Q: The target is an iron-sulfur cluster-binding protein from Staphylococcus.

Target sequence: MAKKPIQRNAIIALAHFKEEDAIPDLKEVAENDPRPLIRATAFWAIGQIQGDLAKPYIMAHYENEDEEVQIEMLKGLEMRRDG

Starting binder: SKEEEIAELLKEFKKNGNGSLKEFLEEIAKKLGIDPNSTDDDDMEIVVYAIIQILMDSDSPEQKAQAKKVLIKLIKALRDEDFTLAEILEIISN

Modelled complex:
Amino acid sequence: MAKKPIQRNAIIALAHFKEEDAIPDLKEVAENDPRPLIRATAFWAIGQIQGDLAKPYIMAHYENEDEEVQIEMLKGLEMRRDG
Amino acid sequence: SKEEEIAELLKEFKKNGNGSLKEFLEEIAKKLGIDPNSTDDDDMEIVVYAIIQILMDSDSPEQKAQAKKVLIKLIKALRDEDFTLAEILEIISN
């Protein structure tokens, strides 16, 4: 059975509660974690927390990422959905 | 169920007003039989779930700040390593 990464759950929680204090640490994870799933979740969370303010940062990293991460980087910048 | 037991402990923890997140997690471990040195993924899910419930349900800004601090440290420290409750308690203490 694949191991469930606790970091993903923690990142999603920080995004849900819009925890701006987490932004420096989310950036470190987004840039340095070897796993695309974790980087994608961190970039998504930065977009959810900061909204349009995150756009220069997200786009600066966009071209150097895997396609699956790029998808989540863009989703994080979109308007928040209900739920 | 484990979720119901966590909910009851959270209810009592919220009444206490001055209880720490460390004490809450220690009570969770006692009640549910979690060895502080366990690397079992199910044990760690319970601990993280309990921390998230503080953010969702606590009326104490201090308790929420402790839960936030732990979550932020967890995203930096966990990279494929098994964490133990003892290590999480050390994070809270620092």
């Amino acid at each position: 059975m694949a191991k469930k990464p606790i970091q993903r759950n923690a990142i999603i929680a920080l995004a849900h509660f819009k925890e701006e204090d987490a932004i420096p640490d989310l950036k470190e994870v987004a840039e340095n974690d070897p796993r695309p799933l974790i980087r994608a979740t961190a970039f998504w969370a930065i977009g959810q927390i900061q909204g349009d303010l995150a756009k220069p940062y997200i786009m600066a990293h966009y071209e150097n990422e895997d396609e699956e991460v790029q998808i989540e980087m863009l989703k994080g910048l979109e308007m928040r959905r209900d739920g | 169920s484990k979720e119901e037991e966590i909910a009851e402990l959270l209810k009592e923890f919220k009444k206490n007003g001055n209880g720490s997140l460390k004490e809450f997690l220690e009570e969770i471990a006692k009640k549910l039989g979690i060895d502080p040195n366990s690397t079992d993924d199910d044990d760690m899910e319970i601990v993280v779930y309990a921390i998230i419930q503080i953010l969702m349900d606590s009326d104490s800004p201090e308790q929420k700040a402790q839960a936030k601090k732990v979550l932020i440290k967890l995203i930096k420290a966990l990279r494929d390593e098994d964490f133990t409750l003892a290590e999480i308690l050390e994070i809270i203490s620092n």

A: All structures and binding changes here are computed predictions, not lab measurements.

Q: Step 1 edits the binder with Glu45Leu/Leu74Tyr. Glu45, in helix 3, has no steady contact, and Leu74, in helix 4, grazes the target's Gln7. Does this hurt or help binding?

A: It hurts predicted binding badly. No reliable pose emerges, so contacts cannot explain why.

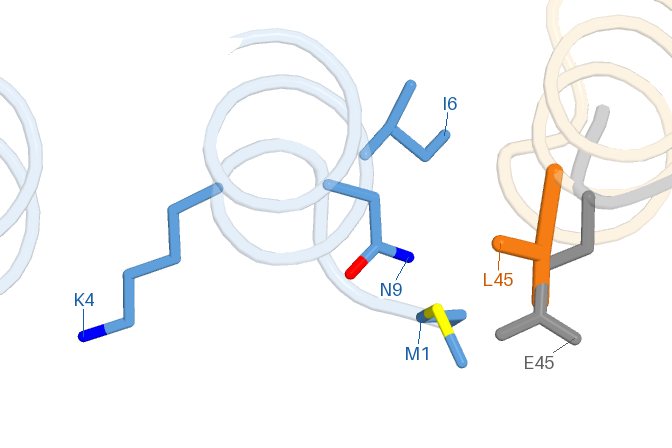
Glu45Leu near the target's Ile6 and Asn9, with the old side chain gray, the new one orange and target residues blue. Throughout, dashed lines are the polar contacts of just the one model drawn; only those that persist from model to model count as bonds in the text.

Q: Step 2 is Glu45Gly/Lys76Arg. Lys76, in helix 4, forms a salt bridge with the target's Asp25. Does this cost us anything?

A: No, predicted binding holds. The pose shifts and Arg76 bridges the target's Asp25 and Glu28, but the binder's Arg79 loses its backbone hydrogen bond to the target's Arg35. The baseline stays.

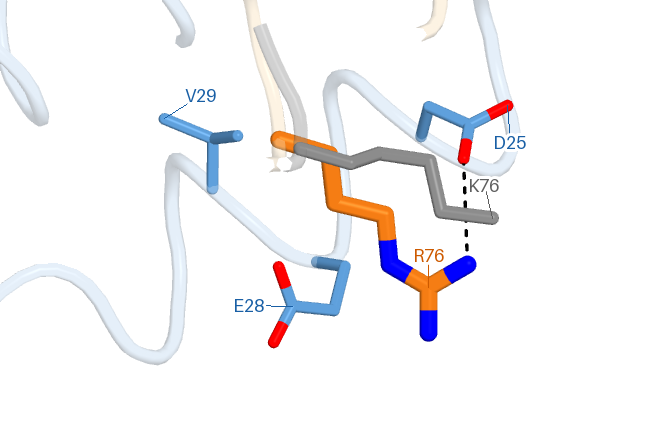
Lys76Arg with the target's Asp25, Glu28 and Val29.

Q: Step 3 pairs Lys76Arg with Asp80Tyr, at a loop residue that brushes the target's Arg35. What happens to the complex's strength?

A: Nothing notable is predicted. In a shifted pose, Arg76 keeps the salt bridge and Tyr80 only skims the target's Asn32. Neither is kept.

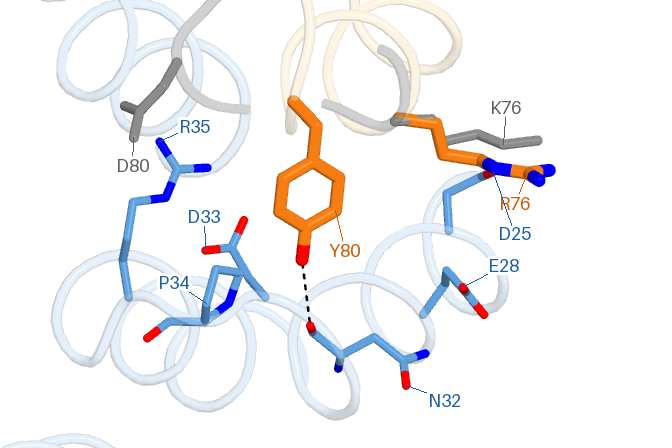
Lys76Arg/Asp80Tyr with the target's Asp25, Asn32 and Arg35.

Q: Step 4 is Lys68Leu/Leu78Met, in helix 4. Lys68 bridges the target's Glu19 and Asp21, while Leu78 grazes its Arg35. Hurt or help?

A: Neither, in the prediction. Leu68 loses those salt bridges, while Met78 settles against the target's Ile6 and Gln7. Loss and gain may cancel, and the baseline stands.

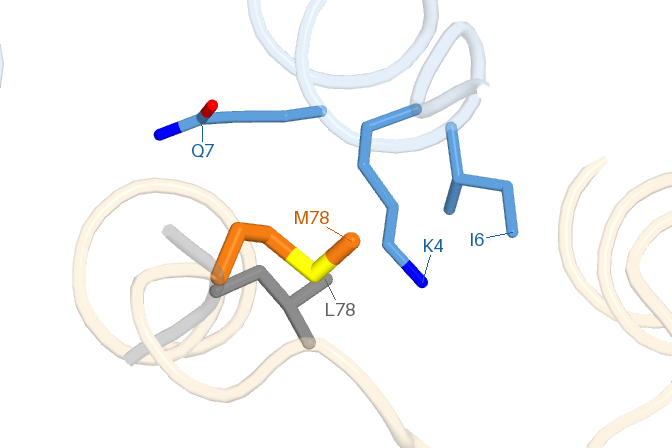
Leu78Met with the target's Lys4, Ile6 and Gln7.

Q: Step 5, Lys76Gly/Asp82Asn, replaces the partner of the target's Asp25 and a loop residue paired with its Lys3. Is there a cost?

A: None is predicted. Both salt bridges disappear, suggesting that neither is essential. The baseline is unchanged.

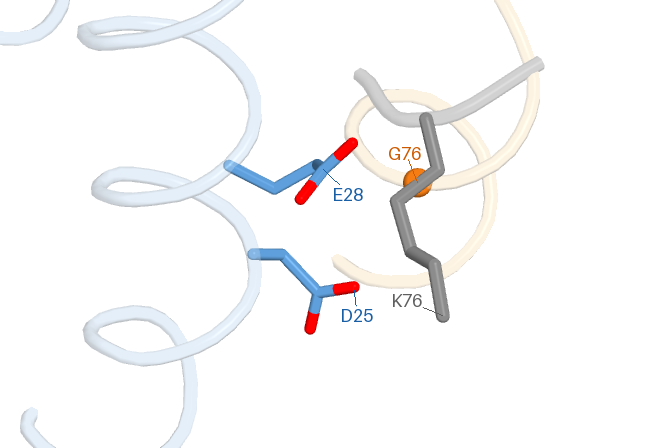
Lys76Gly with the target's Asp25 and Glu28.

Q: Step 6 is Val48Leu/Gln66Glu. Val48, in helix 3, rests on the target's Ile6, and Gln66, in helix 4, has no lasting contact. What does this do to the complex?

A: Its predicted strength barely moves, so neither edit stays. Leu48 meets the target's Asn9 instead, and the binder's Met44 also leaves that Ile6, apparently trading contacts rather than adding them.

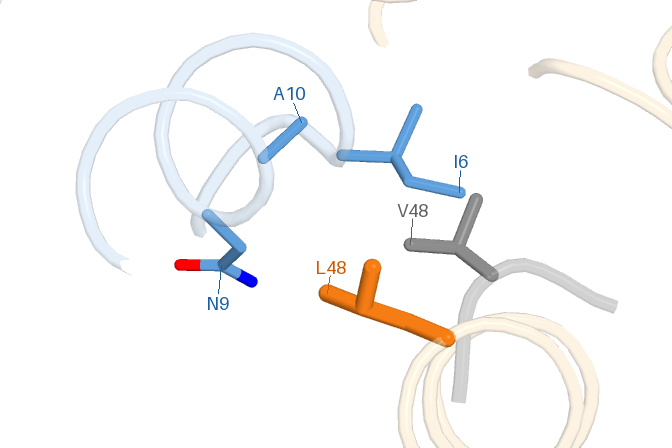
Val48Leu with the target's Ile6, Asn9 and Ala10.

Q: Step 7, Lys76Arg/Asp80Asn, revisits the residues beside the target's Asp25 and Arg35. Does it hurt or help?

A: Neither, as modelled. Arg76 preserves the charge pairing and Asn80 makes no steady contact, so the baseline remains.

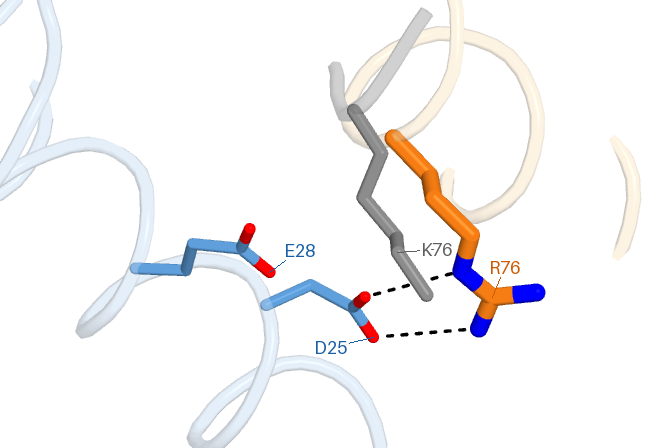
Lys76Arg with the target's Asp25 and Glu28.

Q: Step 8 is Leu74Lys/Asp82Glu, at residues that graze the target's Gln7 and bridge its Lys3, respectively. Do we lose binding?

A: Yes, the predicted loss is large, with no dependable pose. Step 1 also replaced Leu74, which may support the binder's helix packing, though neither step isolates it.

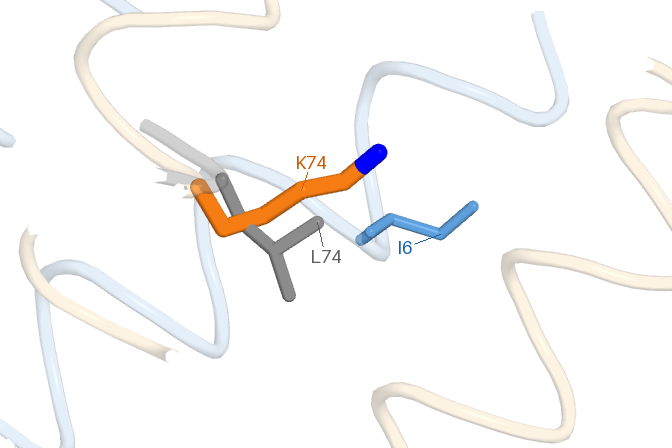
Leu74Lys near the target's Ile6.

Q: Step 9 is Leu55Met/Met56Leu. Both helix 3 residues lie against the target's Phe17. How does the complex respond?

A: It is predicted to strengthen, and this becomes the baseline. Both new side chains still touch that ring. The swap may fit it more snugly, but the contacts do not reveal why or which edit matters.

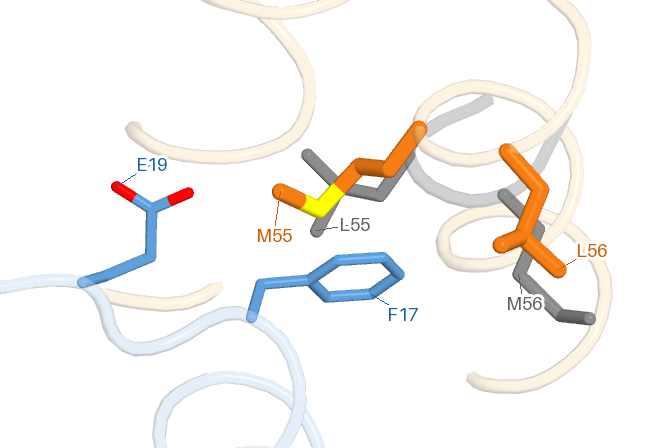
Leu55Met/Met56Leu with the target's Phe17 and Glu19.

Q: Step 10 is Lys68Ala/Asp82Glu. Lys68 bridges the target's Glu19 and Asp21, and Asp82 now only brushes its Lys3. Hurt or help?

A: It hurts predicted binding and is dropped. Glu82 reaches that lysine, but Ala68 loses the salt bridges, and the binder's Thr39 and Asp41 lose hydrogen bonds to the target's Lys3 and Lys4. Since Leu68 was tolerated, lost bulk may matter alongside charge.

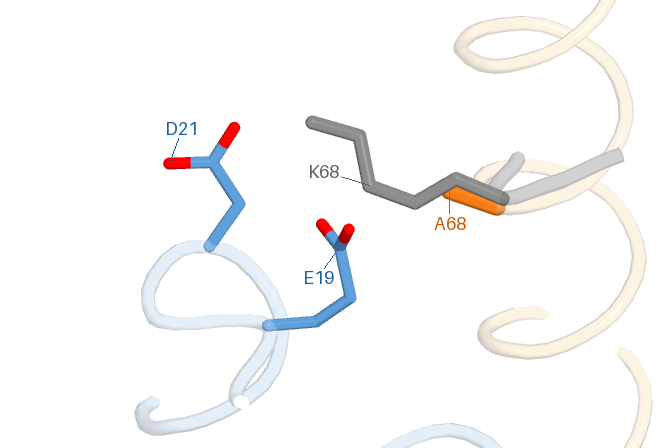
Lys68Ala with the target's Glu19 and Asp21.

Q: Step 11 is Lys68Arg/Ile72His. Near Lys68's salt bridges in helix 4, Ile72 sits on the target's Leu14, Ala22 and Asp25. Is there a price?

A: Yes, a steep predicted one, so the baseline stays. Arg68 bridges only the target's Glu19, and His72 leaves its Leu14 and Asp25 while meeting Asp21. A polar ring probably suits this partly greasy patch poorly, though both edits could contribute.

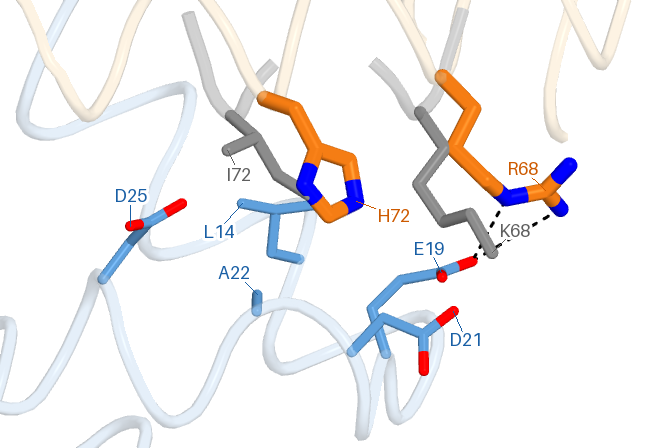
Lys68Arg/Ile72His with the target's Leu14, Glu19, Asp21 and Ala22.

Q: Step 12 is Asp41Glu/Leu71Phe. Asp41, in helix 3, holds the target's Lys3 and Lys4, while Leu71, in helix 4, covers its Ala10, Ala13 and Leu14. What happens to the complex?

A: It weakens greatly in the prediction, and both edits are discarded. Glu41 loses the salt bridge and backbone hydrogen bond. Phe71 keeps the same neighbors but may be too bulky.

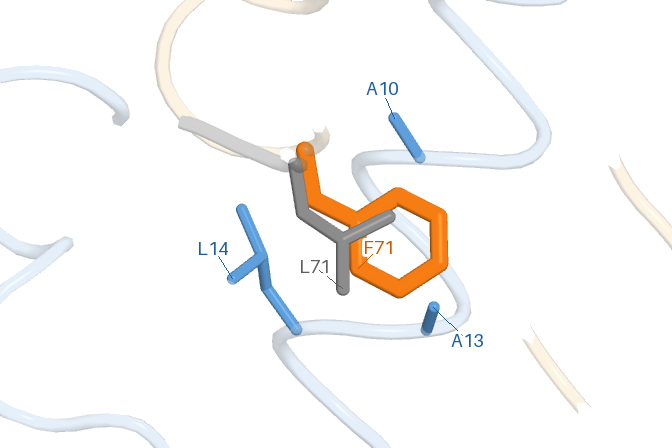
Leu71Phe with the target's Ala10, Ala13 and Leu14.

Q: Step 13, Asp80Tyr/Asp82Ser, changes loop residues lightly touching the target's Pro34, Arg35 and Lys3. Does it hurt or help?

A: It hurts predicted binding and is not kept. Neither new residue makes steady contact, and the binder's Thr39 and Asp41 again lose their hydrogen bonds. Each aspartate was replaceable earlier, but removing both might reduce attraction to these basic target residues.

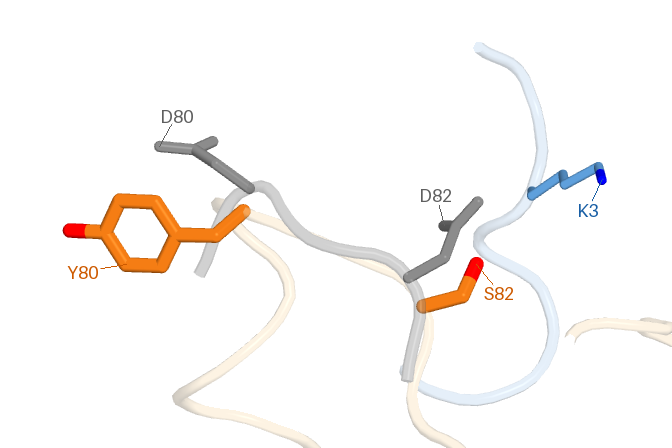
Asp80Tyr/Asp82Ser near the target's Lys3, with the old binder laid onto the new pose.

Q: Step 14 is Val48Leu/Glu81Pro. Val48 now contacts the target's Ile6 and Asn9, while Glu81, in the loop, has no stable partner. Does this cost anything?

A: No, it gains predicted binding and becomes the baseline. Leu48 additionally reaches the target's Ala10, and Pro81 grazes its Lys3. Leucine may fill space while proline stiffens the loop. Val48Leu brought no gain in step 6, so the proline or the changed background may matter.

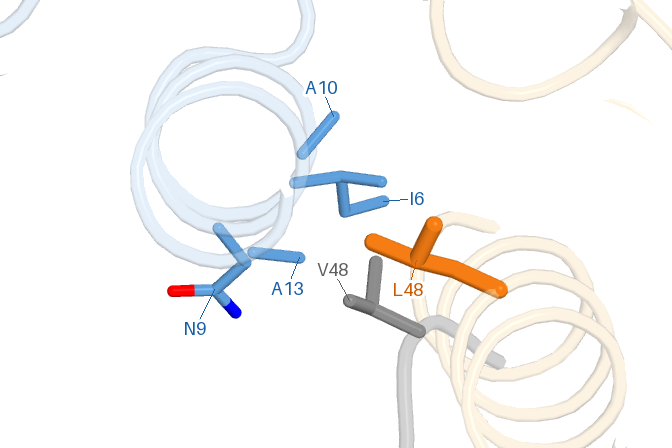
Val48Leu with the target's Ile6, Asn9 and Ala10.

Q: Step 15 is Glu45Arg/Arg79Ser. Glu45 skims the target's Ile6 and Asn9, and Arg79, in helix 4, bridges its Glu28 and Asp33. What is the effect on strength?

A: Little is predicted, and the baseline stands. Arg45 sits near the target's like-charged Lys3. Ser79 hydrogen-bonds to the target's Gln7 and Lys76 picks up its Glu28, perhaps offsetting the lost bridges.

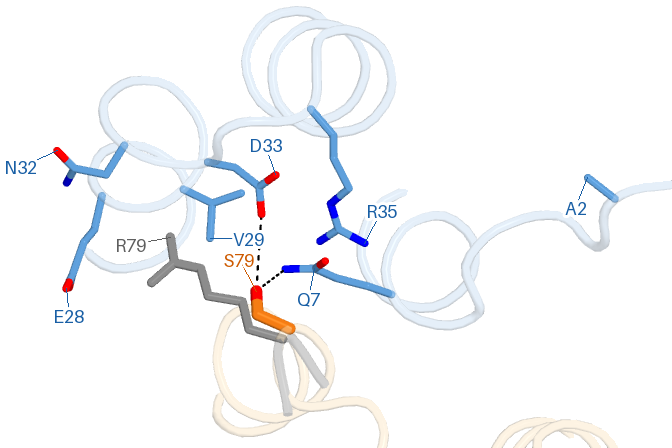
Arg79Ser with the target's Gln7, Glu28 and Asp33.

Q: Step 16 combines Arg79Ser, at those same salt bridges, with Ile54Val, at a helix 3 position without steady target contact. Hurt or help?

A: It hurts predicted binding and is dropped. Ser79 hydrogen-bonds to the target's Gln7 and Arg35, while Val54 stays clear. Since Ser79 was just tolerated, looser packing within the binder is possible, but the contacts do not settle it.

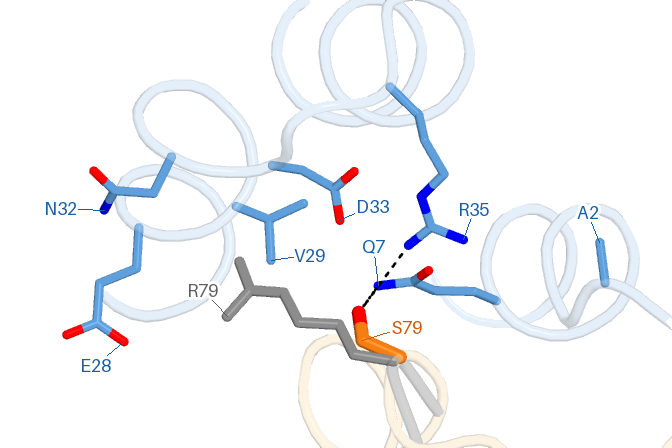
Arg79Ser with the target's Gln7, Asp33 and Arg35.

Q: Step 17 is Leu48Met/Leu71Phe. Leu48 touches the target's Ile6, Asn9 and Ala10, and Leu71 its Ala10, Leu14 and Phe17. Is binding lost?

A: Yes, heavily, in the prediction. Met48 keeps its partners, but Phe71 trades the target's Phe17 for Ala13, and the binder's Ile52 also leaves that ring. Together with step 12, this suggests crowding by Phe71, although it never appears alone.

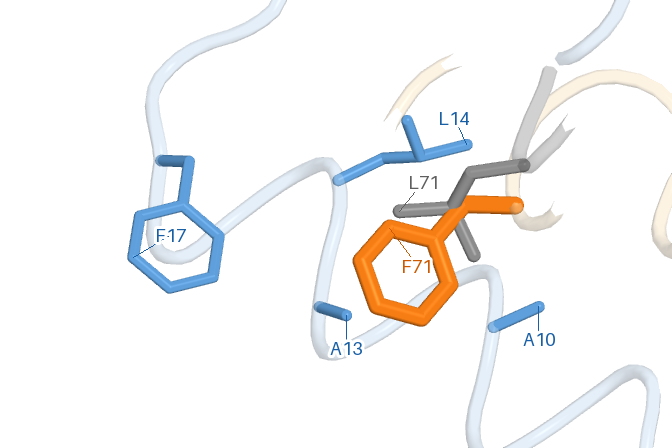
Leu71Phe with the target's Ala10, Ala13, Leu14 and Phe17.

Q: Which design is best overall?

A: The step 14 baseline, carrying Val48Leu/Leu55Met/Met56Leu/Glu81Pro. It is predicted to bind far better than the start, with a confidently modelled interface.

Final binder: SKEEEIAELLKEFKKNGNGSLKEFLEEIAKKLGIDPNSTDDDDMEIVLYAIIQIMLDSDSPEQKAQAKKVLIKLIKALRDPDFTLAEILEIISN

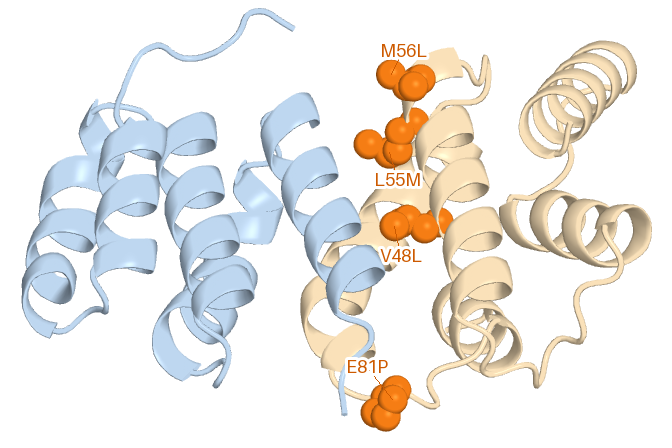
The final complex, with the target pale blue, the binder pale orange and side chains that differ from the start as orange spheres.

Q: What does this target want from a binder?

A: The predictions favor nonaromatic, hydrophobic side chains on helices 3 and 4. The binder's Met44, Leu48 and Leu78 gather around the target's Ile6, and Ile52, Met55 and Leu56 around its Phe17. Leu71, Ile72 and Ile75 cover its Leu14, with Leu71 and Ile75 also on Ala10.

Around that core, they favor complementary charges: Asp41 for the target's Lys3, and Lys68 for its Glu19 and Asp21. Lys76 and Arg79 face the target's Asp25, Glu28 and Asp33 but appear more replaceable.

With the caveat that every edit came paired, the predictions argue against replacing Leu74, putting rings at 71 or 72, lengthening Asp41, shrinking Lys68 to alanine, or removing Asp80 and Asp82 together.